Sequence changes in a nanobody against a bacterial rhamnosidase-family domain

The target was an alpha-L-rhamnosidase C-terminal domain-containing protein from Bacteria, possibly one domain of a longer chain. The binder was a nanobody of 121 residues, numbered sequentially. Structures and outcomes alike were computed, not measured in a laboratory.

Target sequence: MVRRSHTYVLALNELWSGEFESEPYEVSWAGEALIFVRTLWSEGLETAQARVQISPDGVHWCDEGSIVELVPAPGMTFQRVDRFGGWLRLAGTLPAGASVKAIAYVVAKE

Starting design: QVQLQESGGGLVQPGGSLRLSCAASGRISSDDGMSWFRQAPGKEREFVAVAFSDGDSTFYADSVQGRFTVSRDDAKNTVYLQMNSLKPEDTAVYYCAILRPSRSRDGRPYWGQGTQVTVSS

The two are predicted to dock like this:
Amino acid sequence: MVRRSHTYVLALNELWSGEFESEPYEVSWAGEALIFVRTLWSEGLETAQARVQISPDGVHWCDEGSIVELVPAPGMTFQRVDRFGGWLRLAGTLPAGASVKAIAYVVAKE
Amino acid sequence: QVQLQESGGGLVQPGGSLRLSCAASGRISSDDGMSWFRQAPGKEREFVAVAFSDGDSTFYADSVQGRFTVSRDDAKNTVYLQMNSLKPEDTAVYYCAILRPSRSRDGRPYWGQGTQVTVSS
């Protein structure tokens, strides 16, 4: 039986500055996920981190422990995660003066 | 420092098949993903598939799941995309790309030049 997969868009050409968080998605059906961040444009950024967060209800969040590096444009980084339940999102805080325009998505796999 | 060369594109009828290849020169880590993206006119470049070394992990976009198969030959630094049951909406320029893991600070994407796939009757 073919393992099912689904792609969720966490951010579509979204401007991140200061504190940021992506769209959350329920992924309790999945056993592993691959999270991408493409940096399309950036200003004042050397490096930063998007933290992978998990939630039981889509409202209350904690850090899963993994990160996705945010690098100056043009950039593309990924993180694989496999111990999560419920919901996933990305969150973080950019340094003062830094901003990025990002595309981010998660490819979840059964 | 990595150079990528795609091949195998072309014109094909709906329901047909094509096999794309991408040879990489330069250093590819076992932690890197060798991947395919595509870009249709007027749209953003979108993820298609990725293969990771020896872990045998593959991931696919929803739109190609079950129809496309990605594989890699690490001895040849080559990634392949077998595209079956092609549809007109698969028409795009297909790009090979090297995906670096988060812990790698080399965040510059390595893209090939692209190969055109056209699905039309």

In the modelled complex, the binder lay against target strands rich in hydrophobic side chains. CDR2 supplied F52, which packed on L34, F78 and R80, and F59, which packed on E32, A33, L34, V107 and K109. In CDR3, L99 packed on F36, M76 and F78, while P109 covered P74, G75 and M76. The framework residues F37, F47 and W111 extended this greasy contact, and D62 and Q65 hydrogen-bonded near the target's N-terminus. Each trial below was compared with the best design so far, called the reference; the starting design was the first.

Trial 1. The replacements were F59Y, L99Q and R100V. F59 and L99 made the hydrophobic contacts described above, whereas R100, in CDR3, only grazed M76, T77 and F78. In silico, the triple variant's affinity declined strongly relative to the reference, which was kept. No reliable placement was predicted for the new side chains. Glutamine's polarity probably suited the greasy surroundings of position 99 poorly, but the three effects could not be separated.

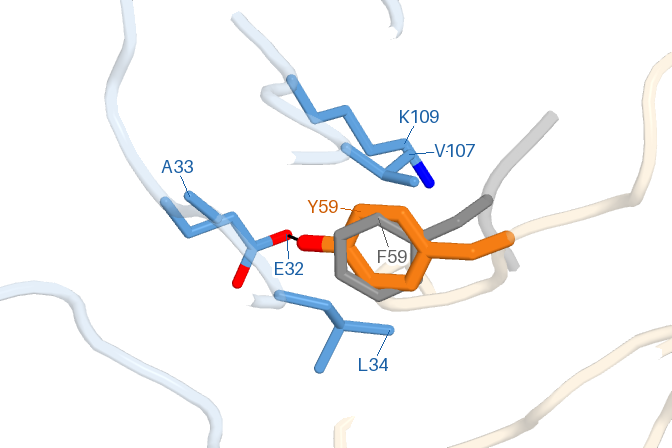
Close-up of F59Y near target residues E32, A33, L34, V107 and K109, with the old side chain in gray, the new one in orange and the target in blue. The close-ups each come from a single predicted structure, whose polar contacts are dashed; the discussion ignores those that don't recur across predictions.

Trial 2. F52N, R100Y and P109E were introduced together. They altered the CDR2 phenylalanine on L34, F78 and R80, the lightly placed R100, and the CDR3 proline on P74, G75 and M76. Binding of this binder to the target, given these replacements, was predicted to drop sharply, and the reference stayed. The model gave no dependable interface. Polar asparagine and charged glutamate were likely poor substitutes for hydrophobic packing, although neither was tested alone.

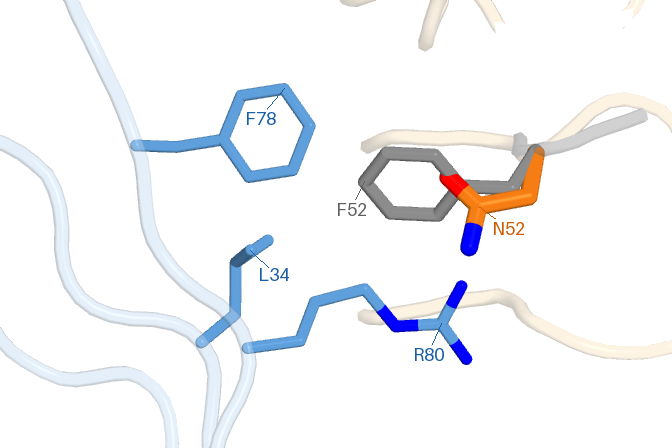
Close-up of F52N, laid onto the earlier design's pose, with target residues L34, F78 and R80.

Trial 3. The single replacement R100P changed the CDR3 arginine that lightly met M76, T77 and F78. Introduced into the binder, R100P gave a predicted affinity that was severely compromised, so the reference was unchanged. The new proline could not be placed with confidence. The old contacts were too slight to explain so large a loss; proline's rigidity may have disturbed the loop.

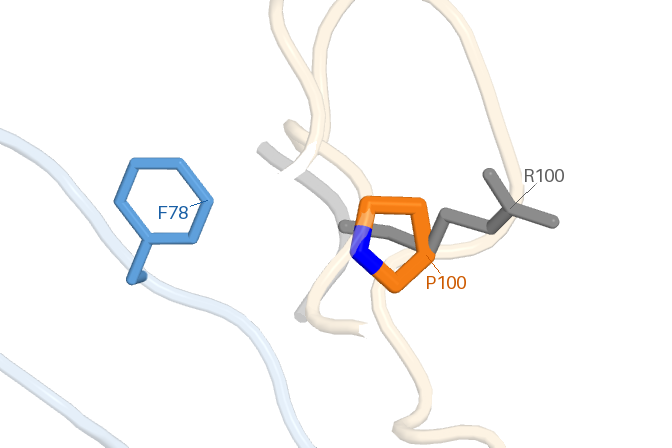
Close-up of R100P, laid onto the earlier design's pose, with target residue F78.

Trial 4. G33V, F52L and P101R were combined. G33, in CDR1, lay lightly against F78; F52 packed on L34, F78 and R80; P101, in CDR3, packed on F78. For this combination, the model expected binding to fall steeply, and the reference was retained. None of the three new residues had a trustworthy position. Leucine kept position 52 hydrophobic but lost the aromatic ring, while arginine brought charge to F78; either could have contributed.

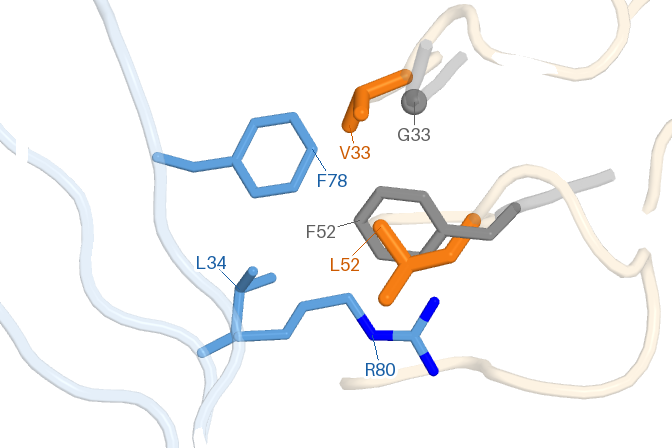
Close-up of F52L and G33V, laid onto the earlier design's pose, with target residues L34, F78 and R80.

Trial 5. R108L replaced a CDR3 arginine that made only slight contact with P74. The R108L variant was predicted to bind more weakly than the reference, by a plain rather than a large margin, and was not carried forward. L108 packed on P74, but L99 lost its contact with M76 and S102 its contact with V68. The gain at P74 apparently did not repay those losses.

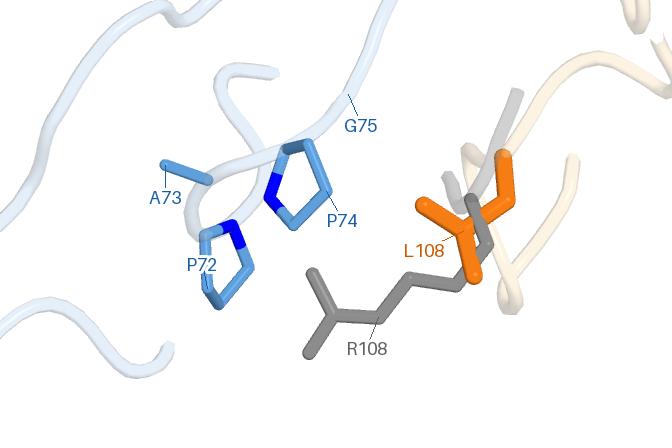
Close-up of R108L with target residues P72, A73, P74 and G75.

Trial 6. P101S and P109L changed two CDR3 prolines, the first packed on F78 and the second on P74, G75 and M76. In silico, the double variant's affinity improved over the reference, and it became the new reference. S101 made only light contact with F78, whereas L109 packed on M76, T77 and F78. Elsewhere, E44 gained a salt bridge with R38, while F52 lost its packing on F78 and L99 its packing on M76. Leucine's flexible hydrophobic side chain probably suited this patch, though the pair was not separated.

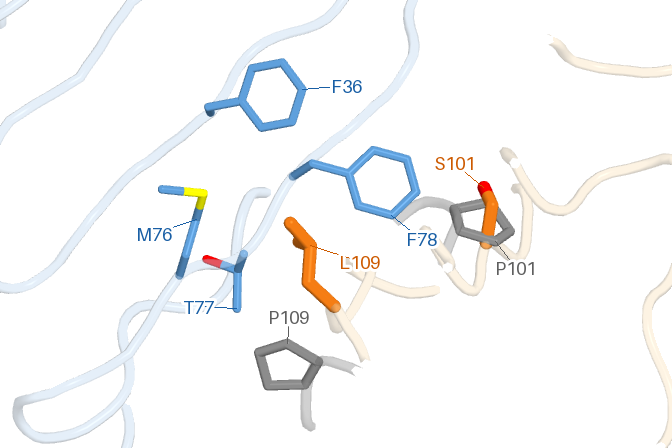
Close-up of P109L and P101S, with the old binder laid onto the new pose, and target residues F36, M76, T77 and F78.

Trial 7. L99W and D106Y were made in CDR3. In the reference, L99 packed on F36 and F78, while D106 packed on E69 despite their like charges. Binding of this binder to the target, given L99W and D106Y, was predicted to drop greatly; the reference stood. Neither aromatic residue was placed reliably. Removing the aspartate relieved a likely repulsion, but the added bulk of two large side chains may have outweighed it.

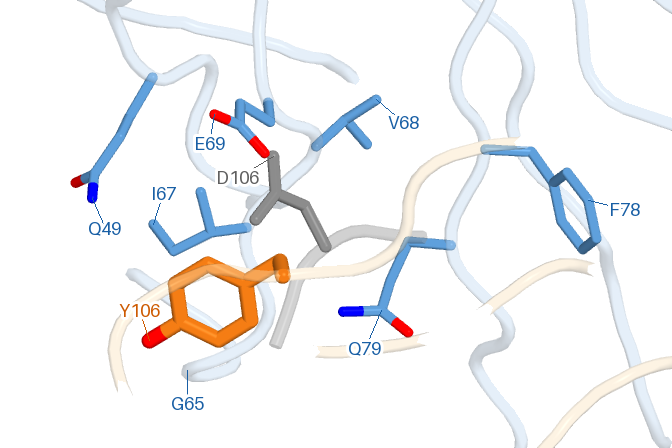
Close-up of D106Y with target residues Q49, G65, I67, V68, E69, F78 and Q79.

Trial 8. G107Y was tested alone. G107, in CDR3, shared a backbone-to-backbone hydrogen bond with F78. Introduced into the binder, G107Y gave an affinity predicted to be badly compromised, and the reference was kept. The pose shifted: Y107 packed on V71 and P72, but the bond to F78 disappeared, as did the E44 salt bridge with R38. Tyrosine's size was probably difficult to accommodate where glycine had been.

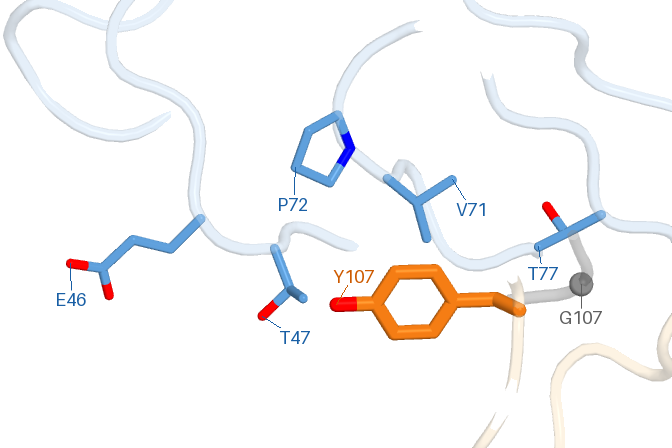
Close-up of G107Y, with the old binder laid onto the new pose, and target residues E46, T47, V71, P72 and T77.

Trial 9. G55D placed an acid in CDR2, where G55 had no lasting contact with the target. For G55D, the model expected binding to rise, and the variant became the reference. D55 formed a salt bridge with R80, although it also lay near the like-charged E32. S102 gained a hydrogen bond to Q79, and D106 lost its packing on E69. The attraction to R80 likely outweighed the repulsion from E32.

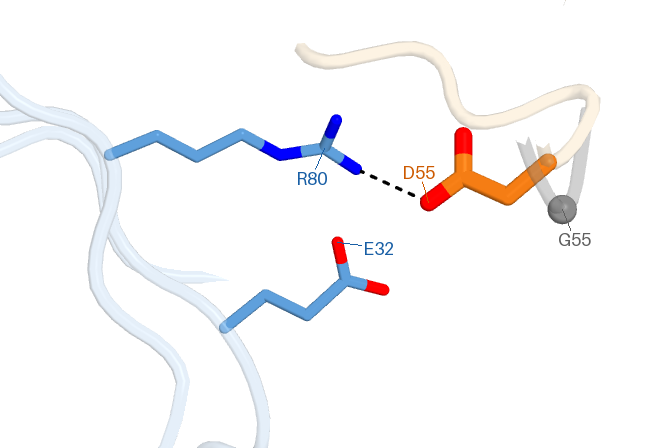
Close-up of G55D with target residues E32 and R80.

Trial 10. F59M and L109M put methionine at two hydrophobic positions. F59 packed on E32, A33, L34, V107 and K109, and L109 on M76, T77 and F78. The double variant was predicted to bind far more weakly than the reference, which remained in place. M59 kept every listed contact and M109 added F36; only the S57 hydrogen bond to K109 was lost. The contacts therefore do not explain the size of the drop, though loss of the aromatic ring at position 59 may have mattered.

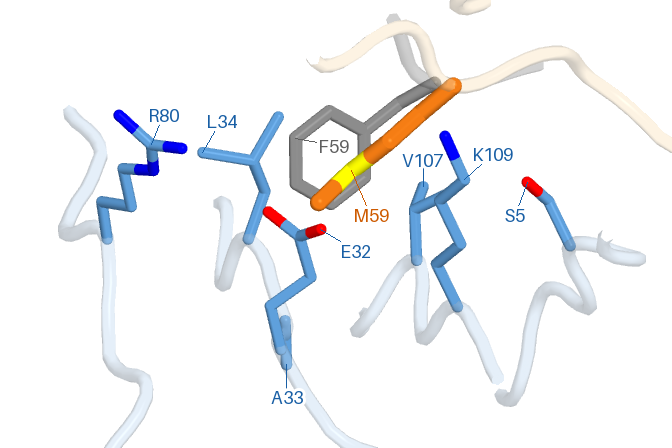
Close-up of F59M with target residues S5, E32, A33, L34, R80, V107 and K109.

Trial 11. D31S, D55G and L109P were combined, the last two restoring starting residues. D31, in CDR1, had no stable target contact; D55 held R80 through a salt bridge; L109 packed on M76, T77 and F78. In silico, the triple variant's affinity declined heavily relative to the reference, which was retained. The pose moved, S31 only brushed F78, G55 touched nothing steadily, and P109 packed on G75 and M76. Losing the charge pair with R80 probably contributed, but its share is unknown.

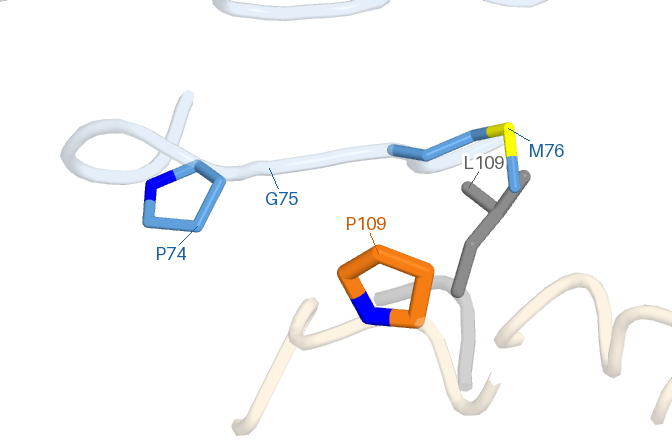
Close-up of L109P, with the old binder laid onto the new pose, and target residues P74, G75 and M76.

Trial 12. F59V, G107I and L109Y altered the CDR2 phenylalanine on E32, A33, L34, V107 and K109, the glycine bonded through its backbone to F78, and the leucine on M76, T77 and F78. Binding of this binder to the target, given the three replacements, was predicted to drop steeply, leaving the reference unchanged. No new side chain had a confident position. Valine is smaller than phenylalanine and lacks its ring, while isoleucine adds bulk at 107; the combination hides which change mattered most.

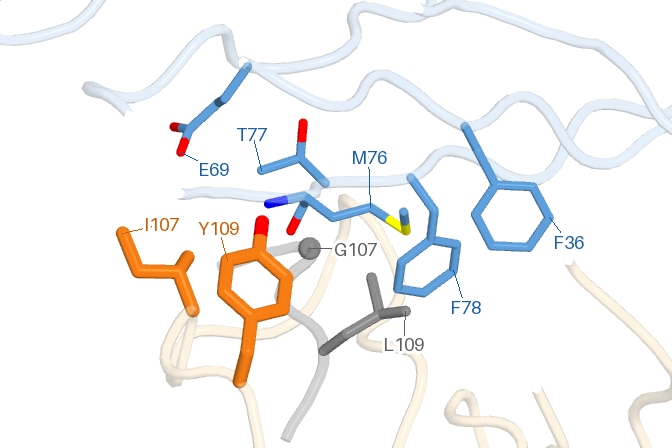
Close-up of L109Y and G107I, laid onto the earlier design's pose, with target residues F36, E69, M76, T77 and F78.

Trial 13. G107V alone replaced the glycine that shared a backbone-to-backbone hydrogen bond with F78. Introduced into the binder, G107V gave an affinity predicted to be strongly compromised, and the reference held. V107 packed on V71, and L109 gained G75, but the bond to F78 and the E44 salt bridge with R38 were lost. Even a modest side chain here probably cost more than its new packing returned.

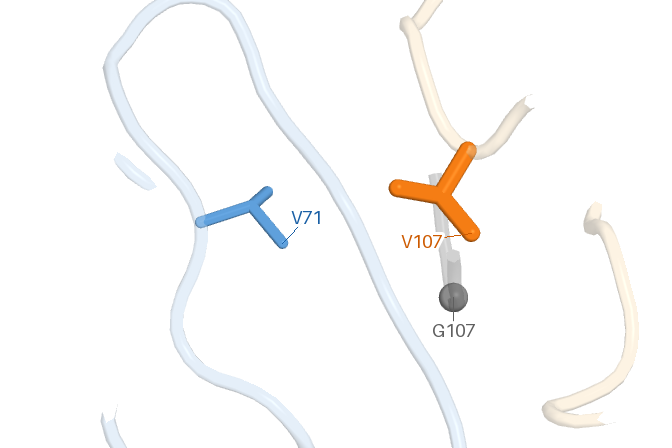
Close-up of G107V, with the old binder laid onto the new pose, and target residue V71.

Trial 14. S57D, S102N and D106Q were introduced together. S57, in CDR2, hydrogen-bonded to E32, R80 and K109; S102, in CDR3, to Q79; D106 made slight contact with E69. For this combination, the model expected binding to rise by a large margin, and it became the new reference. D57 took over the salt bridge with R80 from D54 and D55, while N102 had no steady contact. Q106 packed on I67, V68 and Q79 and hydrogen-bonded to the backbone of F78. S104 and R105 gained backbone hydrogen bonds to Q79. Replacing an acid near E69 with a neutral side chain likely helped, but the three changes were not isolated.

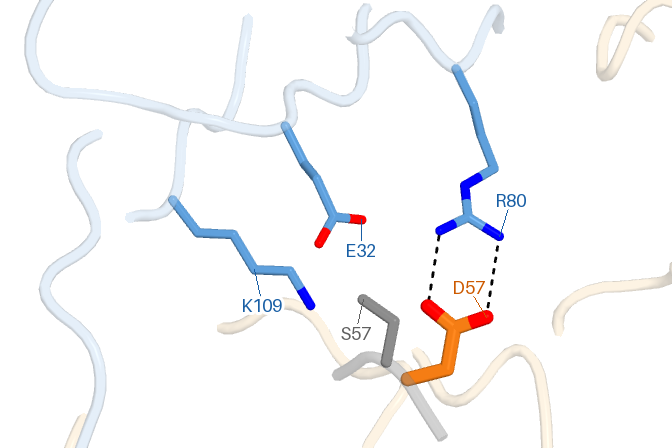
Close-up of S57D with target residues E32, R80 and K109.

Trial 15. Q106D and R108D placed two acids in CDR3. Q106 had the contacts just described, and R108 formed a salt bridge with E69 and packed on V71. The double variant was predicted to bind far more weakly than the reference, which was kept. Neither aspartate held a steady contact, and the S104 and R105 backbone hydrogen bonds to Q79 were lost. Two negative charges near E69 were probably unfavorable.

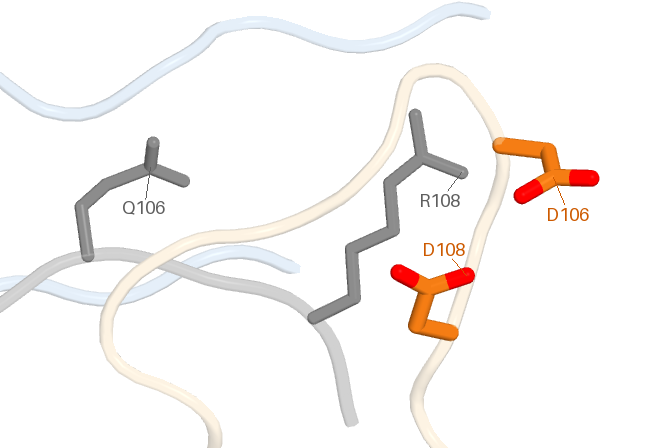
Close-up of Q106D and R108D, with the old binder laid onto the new pose and no target residue close enough to be drawn.

Trial 16. F52D and G107Y replaced the CDR2 phenylalanine on L34 and R80 and the CDR3 glycine bonded through its backbone to F78. In silico, the double variant's affinity declined markedly relative to the reference, which therefore remained the design from trial 14. Neither new residue could be placed confidently. Aspartate could have paired with R80 but lacked phenylalanine's hydrophobic surface, and tyrosine at 107 had already fared poorly alone.

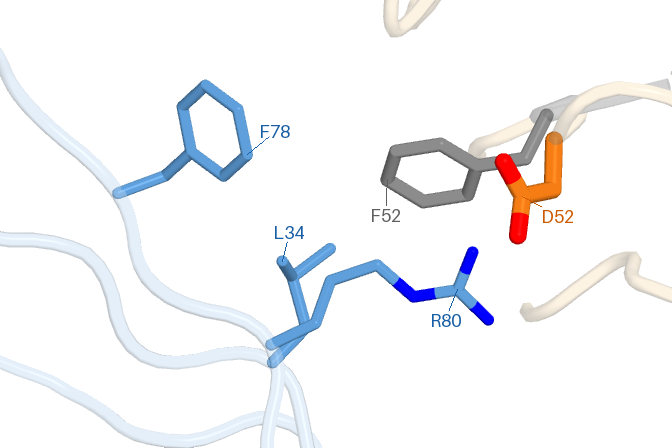
Close-up of F52D, laid onto the earlier design's pose, with target residues L34, F78 and R80.

The best design overall was thus that of trial 14, predicted to bind far better than the starting design. It carried G55D, S57D, P101S, S102N, D106Q and P109L.

Final design: QVQLQESGGGLVQPGGSLRLSCAASGRISSDDGMSWFRQAPGKEREFVAVAFSDDDDTFYADSVQGRFTVSRDDAKNTVYLQMNSLKPEDTAVYYCAILRSNRSRQGRLYWGQGTQVTVSS

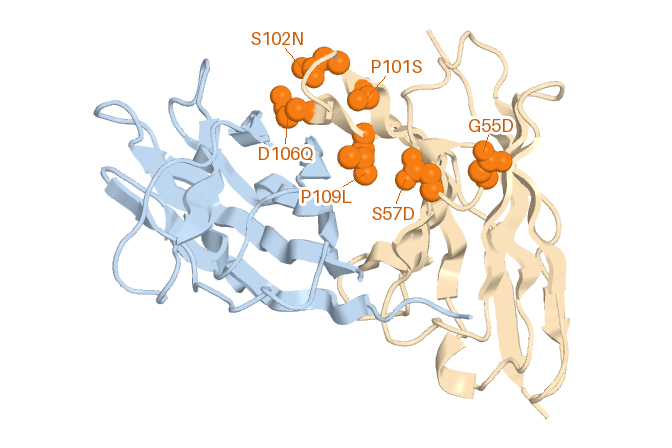
The whole final complex, with the target in pale blue, the binder in pale orange and the side chains that differ from the start as orange spheres.

Taken together, the predictions favor a binder that covers the target's hydrophobic strand surface and places charge selectively at its edges. Around L34, F36, M76 and F78, they favor hydrophobic side chains: phenylalanine at 52 and 59, and leucine at 99 and 109. Every departure from F52, F59 or L99 accompanied a large predicted loss, but always alongside other changes, so the evidence is suggestive. The framework residues F37, F47 and W111 support the same surface but were never varied.

Position 107 favors glycine, since valine and tyrosine each failed alone in the predictions. R100 is also best left in place: proline alone was predicted to be very harmful, for reasons the contacts leave unclear. R80 favors a nearby acid from CDR2, with D55 supported on its own and D57 only within a group. Near E69, the predictions favor arginine at 108 and neutral glutamine at 106, and advise against added acids; only the loss of R108 to leucine was tested singly. S101 and N102 came with successful groups, so their own value remains open.